# Minibinder variants against the UPF0125 protein ERCIPSTX3056_568

The starting design was an 83-residue minibinder that laid a sheet, a helix and its C-terminal loop against the UPF0125 protein ERCIPSTX3056_568 from Enterobacterales.

Target sequence: MSNILVDVVYALPNKQYLYRVELMPDSSVEEAITASGILDLRPDINLQKNKVGIFNQLVNLNDRLHDGDRVEIYRPITARKKSSLNIPK

Starting design: MKEKIKEEFIKEIVYKDYISQVFRLTNGEYILTFTLIPDYNEKKGDYDLFVTAINEGKKEISDDDFEDFYSAFMDFNGLDLVN

A model of the two together, with the target as the first chain:
Amino acid sequence: MSNILVDVVYALPNKQYLYRVELMPDSSVEEAITASGILDLRPDINLQKNKVGIFNQLVNLNDRLHDGDRVEIYRPITARKKSSLNIPK
Amino acid sequence: MKEKIKEEFIKEIVYKDYISQVFRLTNGEYILTFTLIPDYNEKKGDYDLFVTAINEGKKEISDDDFEDFYSAFMDFNGLDLVN
Repeated sequence: MSNILVDVVYALPNKQYLYRVELMPDSSVEEAITASGILDLRPDINLQKNKVGIFNQLVNLNDRLHDGDRVEIYRPITARKKSSLNIPK
Repeated sequence: MKEKIKEEFIKEIVYKDYISQVFRLTNGEYILTFTLIPDYNEKKGDYDLFVTAINEGKKEISDDDFEDFYSAFMDFNGLDLVN
């Protein structure tokens, strides 16, 4: 069983980060984020506050990865609705 | 001259108590996927919001163009940064 390639992405309003990491099979989401080096570059990322996902779906930090997965670090935003519109479902 | 940025709602993904709302934005040159995750905060009595954006195309997008898309996403969804 060969190593897997995983993308790690993080987006700010004016900057996007994309890293590709090579990991052992059965590596976790947290291991991919750590291996990418983005936590050193972006100290604003706090894995206890930021949510993480794979292809737009929330996952846990200890979930296992597959080759070709895209790990997404979601940024909390401080935002206010401009109108009383409900959040779409 | 680029076309006006347009937004399309793609899907909603339900996972436990969370909802991921997926949008595609394009101006004909770039295609970006935005994901919005509302999470109800009982202390606040309102939603905390989490977001990411991904360039889906092969063409690299400049930081300025990316910021235009991010701003358009916020406008389309009635979101205004408060800090």

On the binder's fourth strand, L49 and V51 formed backbone hydrogen bonds with target I77 and R75. The sheet covered target K51, N56, L58 and Y74, the helix lay against target L12 to Q16, and the loop followed target T78 to K82.

All structures and outcomes here were computed, and none was confirmed by experiment. Residues belong to the binder unless marked as the target's.

## Step 1: L to E at position 81

Changing L to E at position 81 improved predicted binding. The loop leucine had only grazed target T78 and A79, whereas glutamate rested against target P13 and formed a salt bridge with target R75. That charge pairing probably explained the gain, perhaps helped by a new bridge from D80 to target R80. This variant became the running best.

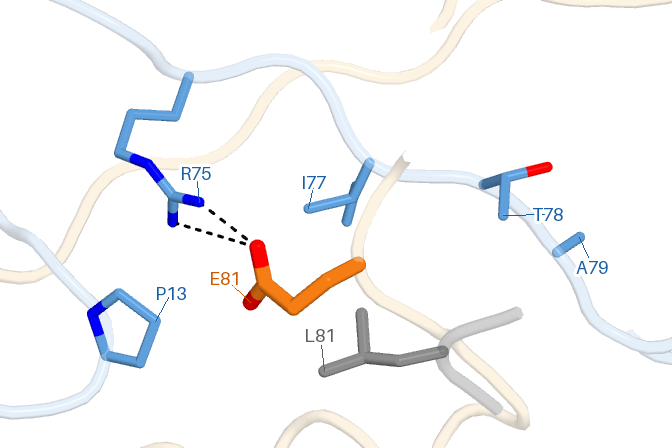
L to E at position 81, with the old side chain gray, the new one orange, and target P13, R75, I77, T78 and A79 blue. Throughout, dashed lines are the polar contacts of just the one model drawn; a bond that most other predictions lack is treated as absent in the text.

## Step 2: I to L at position 54

Against the running best, I to L at position 54 was predicted to be worse and was dropped. Isoleucine on the fourth strand had touched target V9 and R70, but leucine reached only the arginine. Losing the hydrophobic contact with valine may have been the cost.

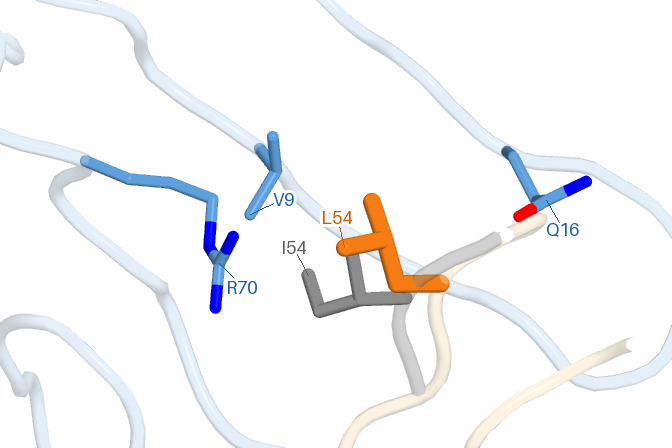
I to L at position 54, with target V9, Q16 and R70.

## Step 3: L to A at position 79

With L to A at position 79, the modelled complex was about as tight as the running best, which stood. Alanine gave up contacts with target I77, A79 and L85 but kept the backbone hydrogen bond to target R80, suggesting that this loop side chain mattered little.

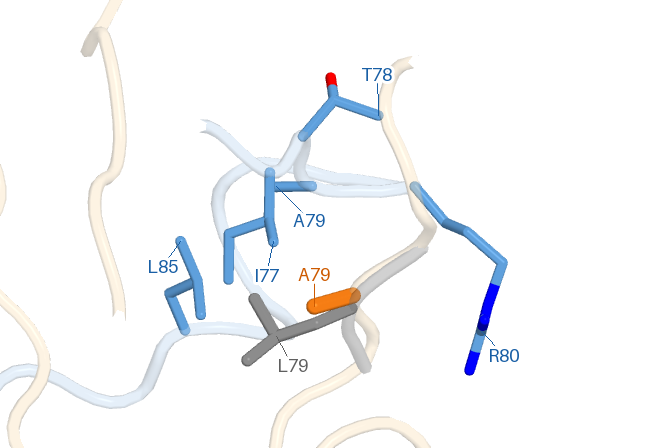
L to A at position 79, with target I77 to R80 and L85.

## Step 4: T to V at position 52

Given T to V at position 52, the variant was expected to fall short of the running best and was set aside. Valine kept this strand's contact with target Y74 and added target E72, while contacts from V22, P38 and D46 disappeared. Threonine's hydroxyl may have suited the partly polar surroundings better than a methyl group.

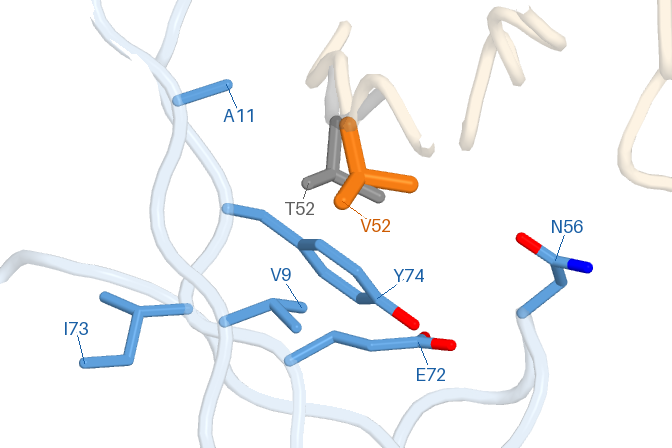
T to V at position 52, with target residues including E72, I73 and Y74.

## Step 5: E to Q at position 67

The variant with E to Q at position 67 was predicted to bind about as strongly as the running best. Both side chains reached from the helix to target N14, so the charge appeared unnecessary. Glutamate stayed.

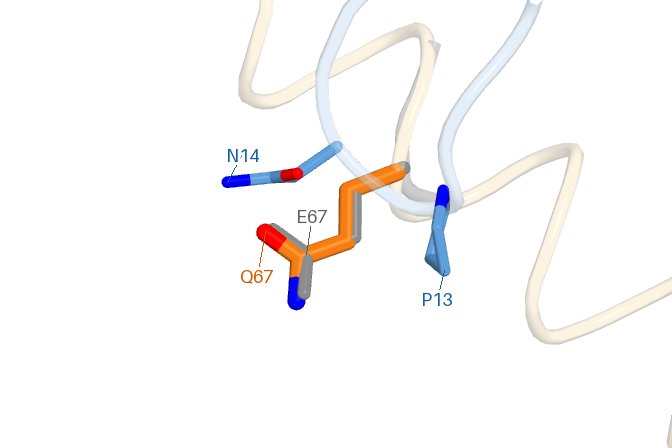
E to Q at position 67, with target P13 and N14.

## Step 6: T to H at position 35 and G to E at position 78

Together, T to H at position 35 and G to E at position 78 reduced predicted binding. Histidine still touched target N56 but lost threonine's hydrogen bond to it and the contact with target Y74. Nearby S20 and V22 also let go of target N56. Glutamate kept the loop's backbone bond to target R80 and leaned against that residue. The disturbed sheet contacts were a plausible cause, but neither mutation was tried alone, and neither was kept.

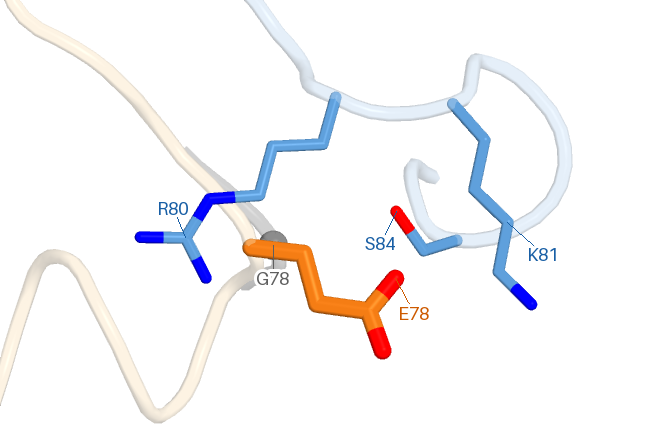
G to E at position 78, with target R80, K81 and S84.

## Step 7: E to R at position 81

Compared with the running best, E to R at position 81 was computed to be worse. Arginine lost the contact with target P13 and the bridge to target R75, merely brushing target T78 and A79. The reversal supported a preference for negative charge here, and glutamate remained.

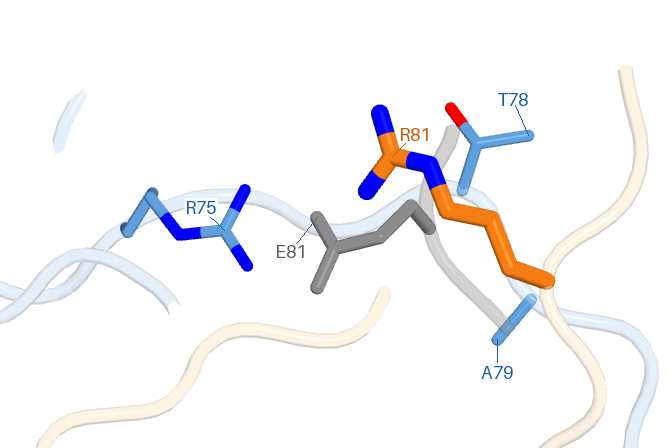
E to R at position 81, with the old binder laid onto the new pose beside target R75, T78 and A79.

## Step 8: L to P at position 79

With L to P at position 79, the modelled complex was less tight than the running best, so leucine stayed. Proline lost the side-chain contacts that alanine had shown to be dispensable, but also the backbone bond to target R80. Its rigid ring and lack of an amide hydrogen probably suited this loop poorly.

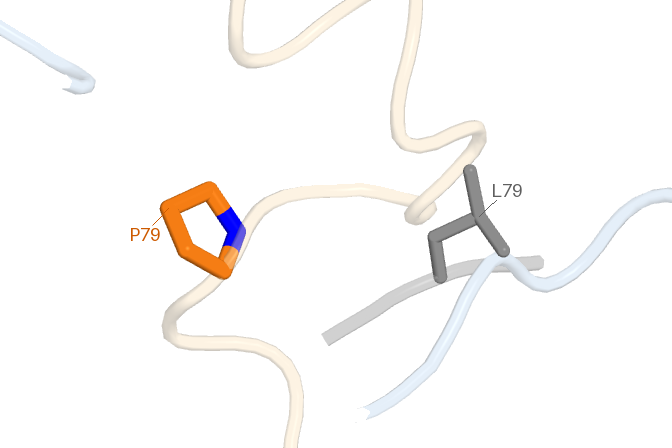
L to P at position 79, with the old binder laid onto the new pose and no target residue near enough to draw.

## Step 9: F to Q at position 66

Given F to Q at position 66, the variant was expected to roughly equal the running best and was not adopted. Phenylalanine had lain across target P13 to Q16. Glutamine lost target P13 but hydrogen-bonded to target Q16 and the backbone of target L12, apparently an even exchange.

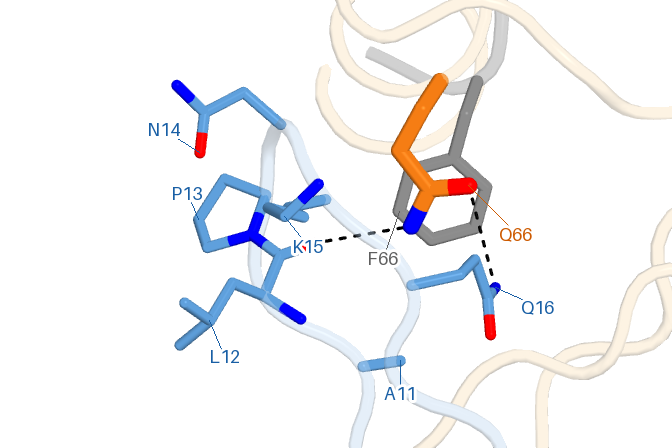
F to Q at position 66, with target A11 to Q16.

## Step 10: P to M at position 38

The variant with P to M at position 38 was predicted to bind far more strongly and became the running best. Proline had touched target I87, while methionine found no stable partner, so direct contacts did not explain the gain. Proline fits strands poorly, and its removal may have relaxed the third strand. Elsewhere, Y18 gained a hydrogen bond to the backbone of target L58, F50 met target Y74 and E56 bridged to target R70, although contacts with target N86 and P88 were lost.

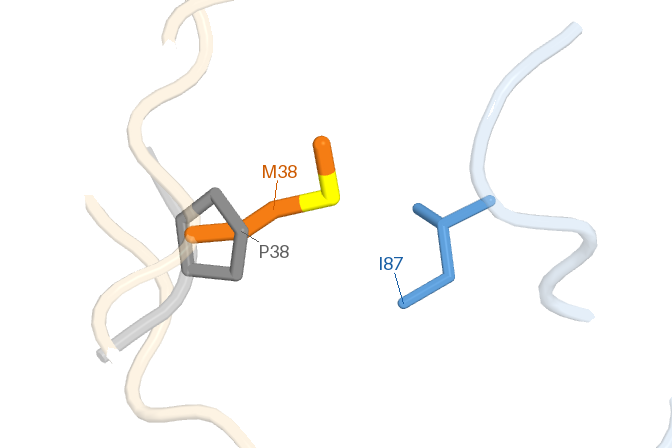
P to M at position 38, with target I87.

## Step 11: I to L at position 54

With M38 in place, I to L at position 54 left predicted binding essentially unchanged. This time leucine held both target V9 and R70, consistent with the earlier penalty having come from the lost valine contact. Isoleucine was retained.

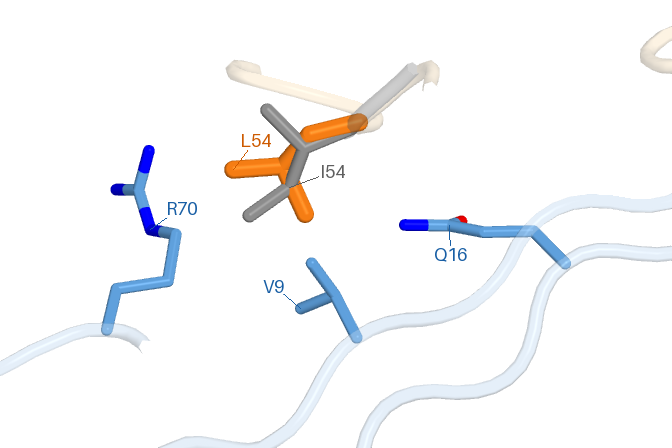
I to L at position 54, beside target V9, Q16 and R70.

## Step 12: L to E at position 36

Against the running best, L to E at position 36 was computed to be about equivalent and was not kept. Leucine on the third strand had only skimmed target I77, and glutamate made no lasting contact.

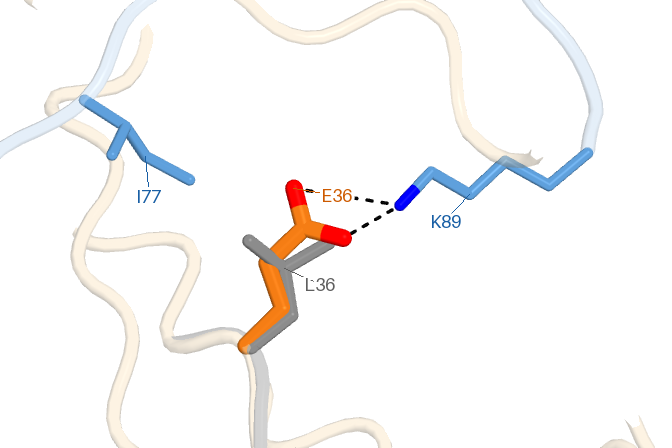
L to E at position 36, with target I77 and K89.

## Step 13: Y to F at positions 15 and 47

With Y to F at positions 15 and 47, the modelled complex was about as tight as the running best. Either ring at position 15 lay against target Q57, and neither at position 47 engaged the target consistently. The hydroxyls seemed dispensable, but the pair was not carried forward.

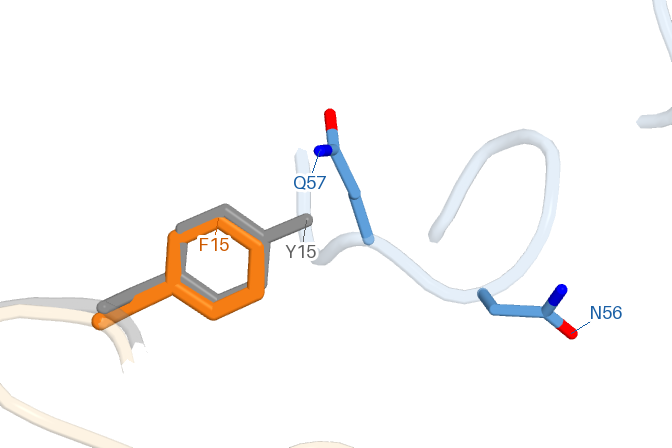
Y to F at position 15, with target N56 and Q57.

## Step 14: Y to G at position 70

Given Y to G at position 70, the variant was expected to roughly match the running best. Glycine lost the ring's contacts with target L12 and P13 and its hydrogen bond to target R75, which V51 now touched. The contacts did not explain why so large a loss was tolerated. Tyrosine stayed.

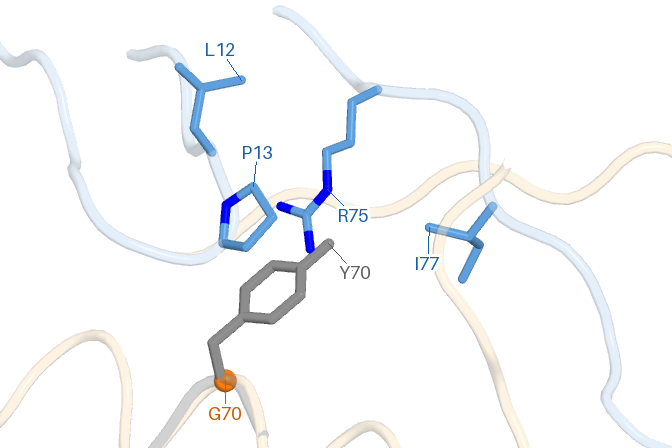
Y to G at position 70, with target L12, P13, R75 and I77.

## Step 15: F to W at position 9

The variant with F to W at position 9 was predicted to bind about as strongly as the running best and was not adopted. Neither aromatic residue on the first strand held the target, and new hydrogen bonds elsewhere, to target S84 and N86, brought no evident benefit.

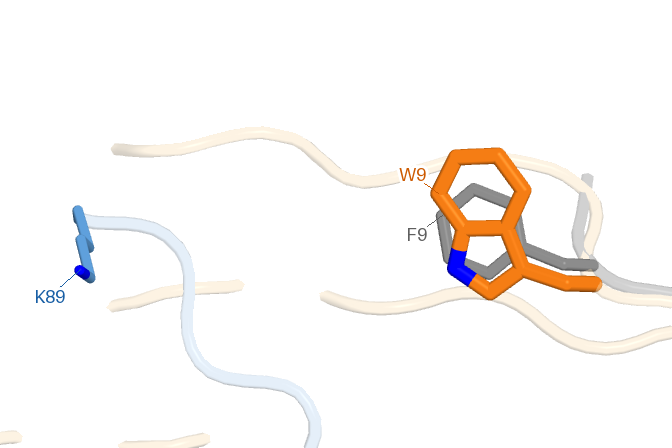
F to W at position 9, with target K89.

## Step 16: Y to L at position 15 and N to A at position 27

Combining Y to L at position 15 with N to A at position 27 improved predicted binding, and both entered the running best. Leucine made less contact with target Q57 than tyrosine had, while position 27 had no regular target partner before or after. I13 and Y18 now reached target Q57, and I19 met target P88. The sheet may have settled more favorably, but the credit could not be assigned to either mutation.

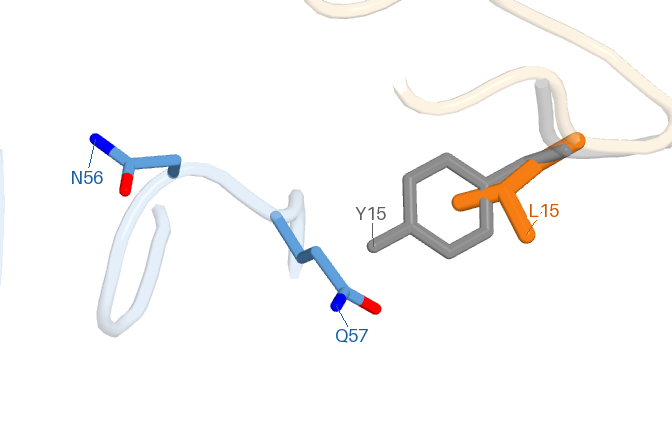
Y to L at position 15, with target N56 and Q57.

## Step 17: N to T at position 77

Relative to the running best, N to T at position 77 was predicted to be about equivalent and was left out. This helix position traded a faint contact with target S84 for one with target I87. New backbone bonds from G78 and D80 may have offset contacts lost with target Q57 and P88.

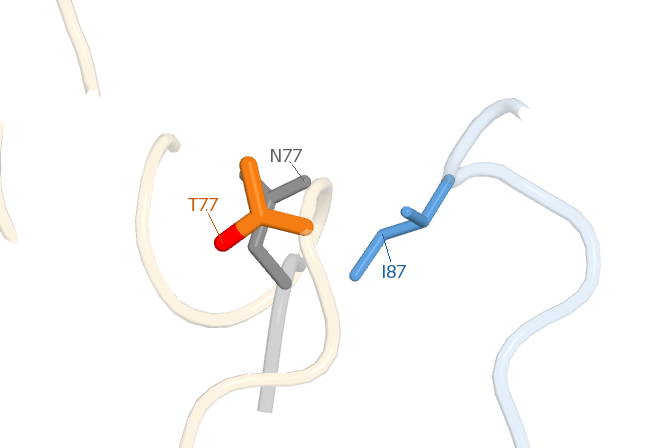
N to T at position 77, with target I87.

## Step 18: Y to L at position 18

With Y to L at position 18, the modelled complex was far less tight than the running best. Leucine still touched target L58 but lost the hydrogen bond to its backbone and the contact with target Q57. S20 and T35 also lost contacts with target N56. Tyrosine's ring and hydroxyl probably anchored this part of the sheet, and it was retained.

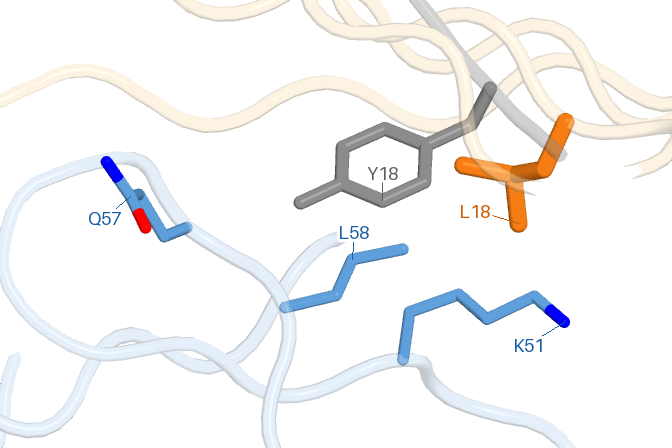
Y to L at position 18, with target K51, Q57 and L58.

## Step 19: F to Y at position 66 and V to E at position 82

Given F to Y at position 66 and V to E at position 82, the variant was expected to roughly equal the running best. Tyrosine kept the ring's contacts and added a hydrogen bond to the backbone of target L12. Glutamate kept target I77 and exchanged target T78 for P76, while T52 lost its bond to the backbone of target I73. Neither mutation was kept.

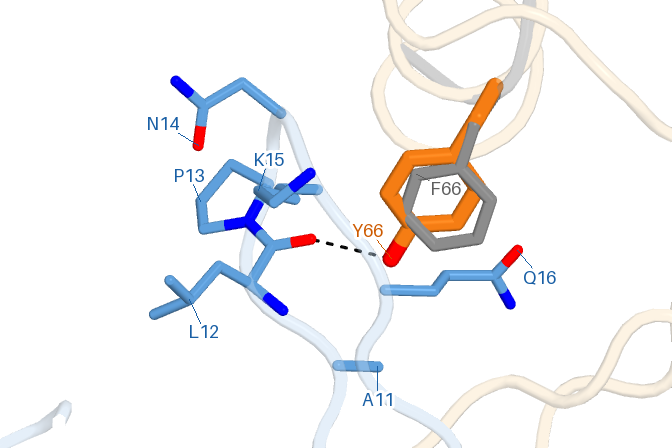
F to Y at position 66, with target A11 to Q16.

## The overall best design

The best design came from step 16 and was predicted to bind far better than the start. It carried Y to L at position 15, N to A at position 27, P to M at position 38 and L to E at position 81.

Final design: MKEKIKEEFIKEIVLKDYISQVFRLTAGEYILTFTLIMDYNEKKGDYDLFVTAINEGKKEISDDDFEDFYSAFMDFNGLDEVN

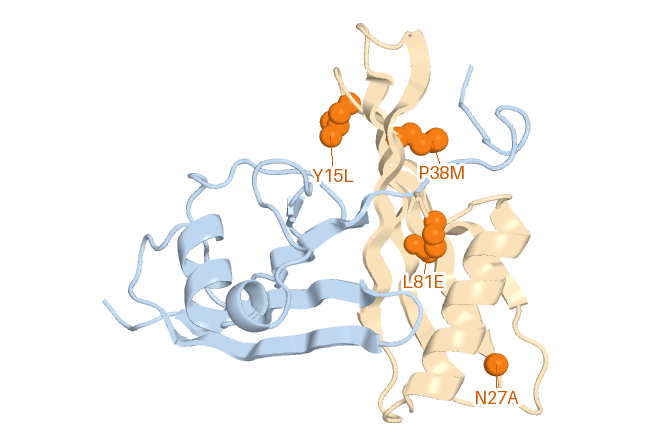
The whole final complex, with the target pale blue, the binder pale orange and side chains that differ from the start as orange spheres.

## What the target wanted from a binder

The predictions favored a sheet paired through the backbones of L49 and V51 with target I77 and R75. The clearest side-chain preferences were tyrosine at position 18, against target Q57 and L58, and glutamate at position 81, facing target R75. Methionine was strongly preferred to proline at position 38, possibly for strand geometry, though it also touched target L85 in the final model.

They also favored threonine at position 52, which hydrogen-bonded to the backbone of target I73 in the final model, and a hydrophobic residue at position 54 that reached target V9. Threonine at position 35, bonded to target N56, had less certain support. Helix positions 66, 67, 70 and 77 tolerated the mutations tried.

The predictions argued against proline at positions 38 and 79, arginine at position 81, and aliphatic replacements for the hydroxyl-bearing Y18 and T52.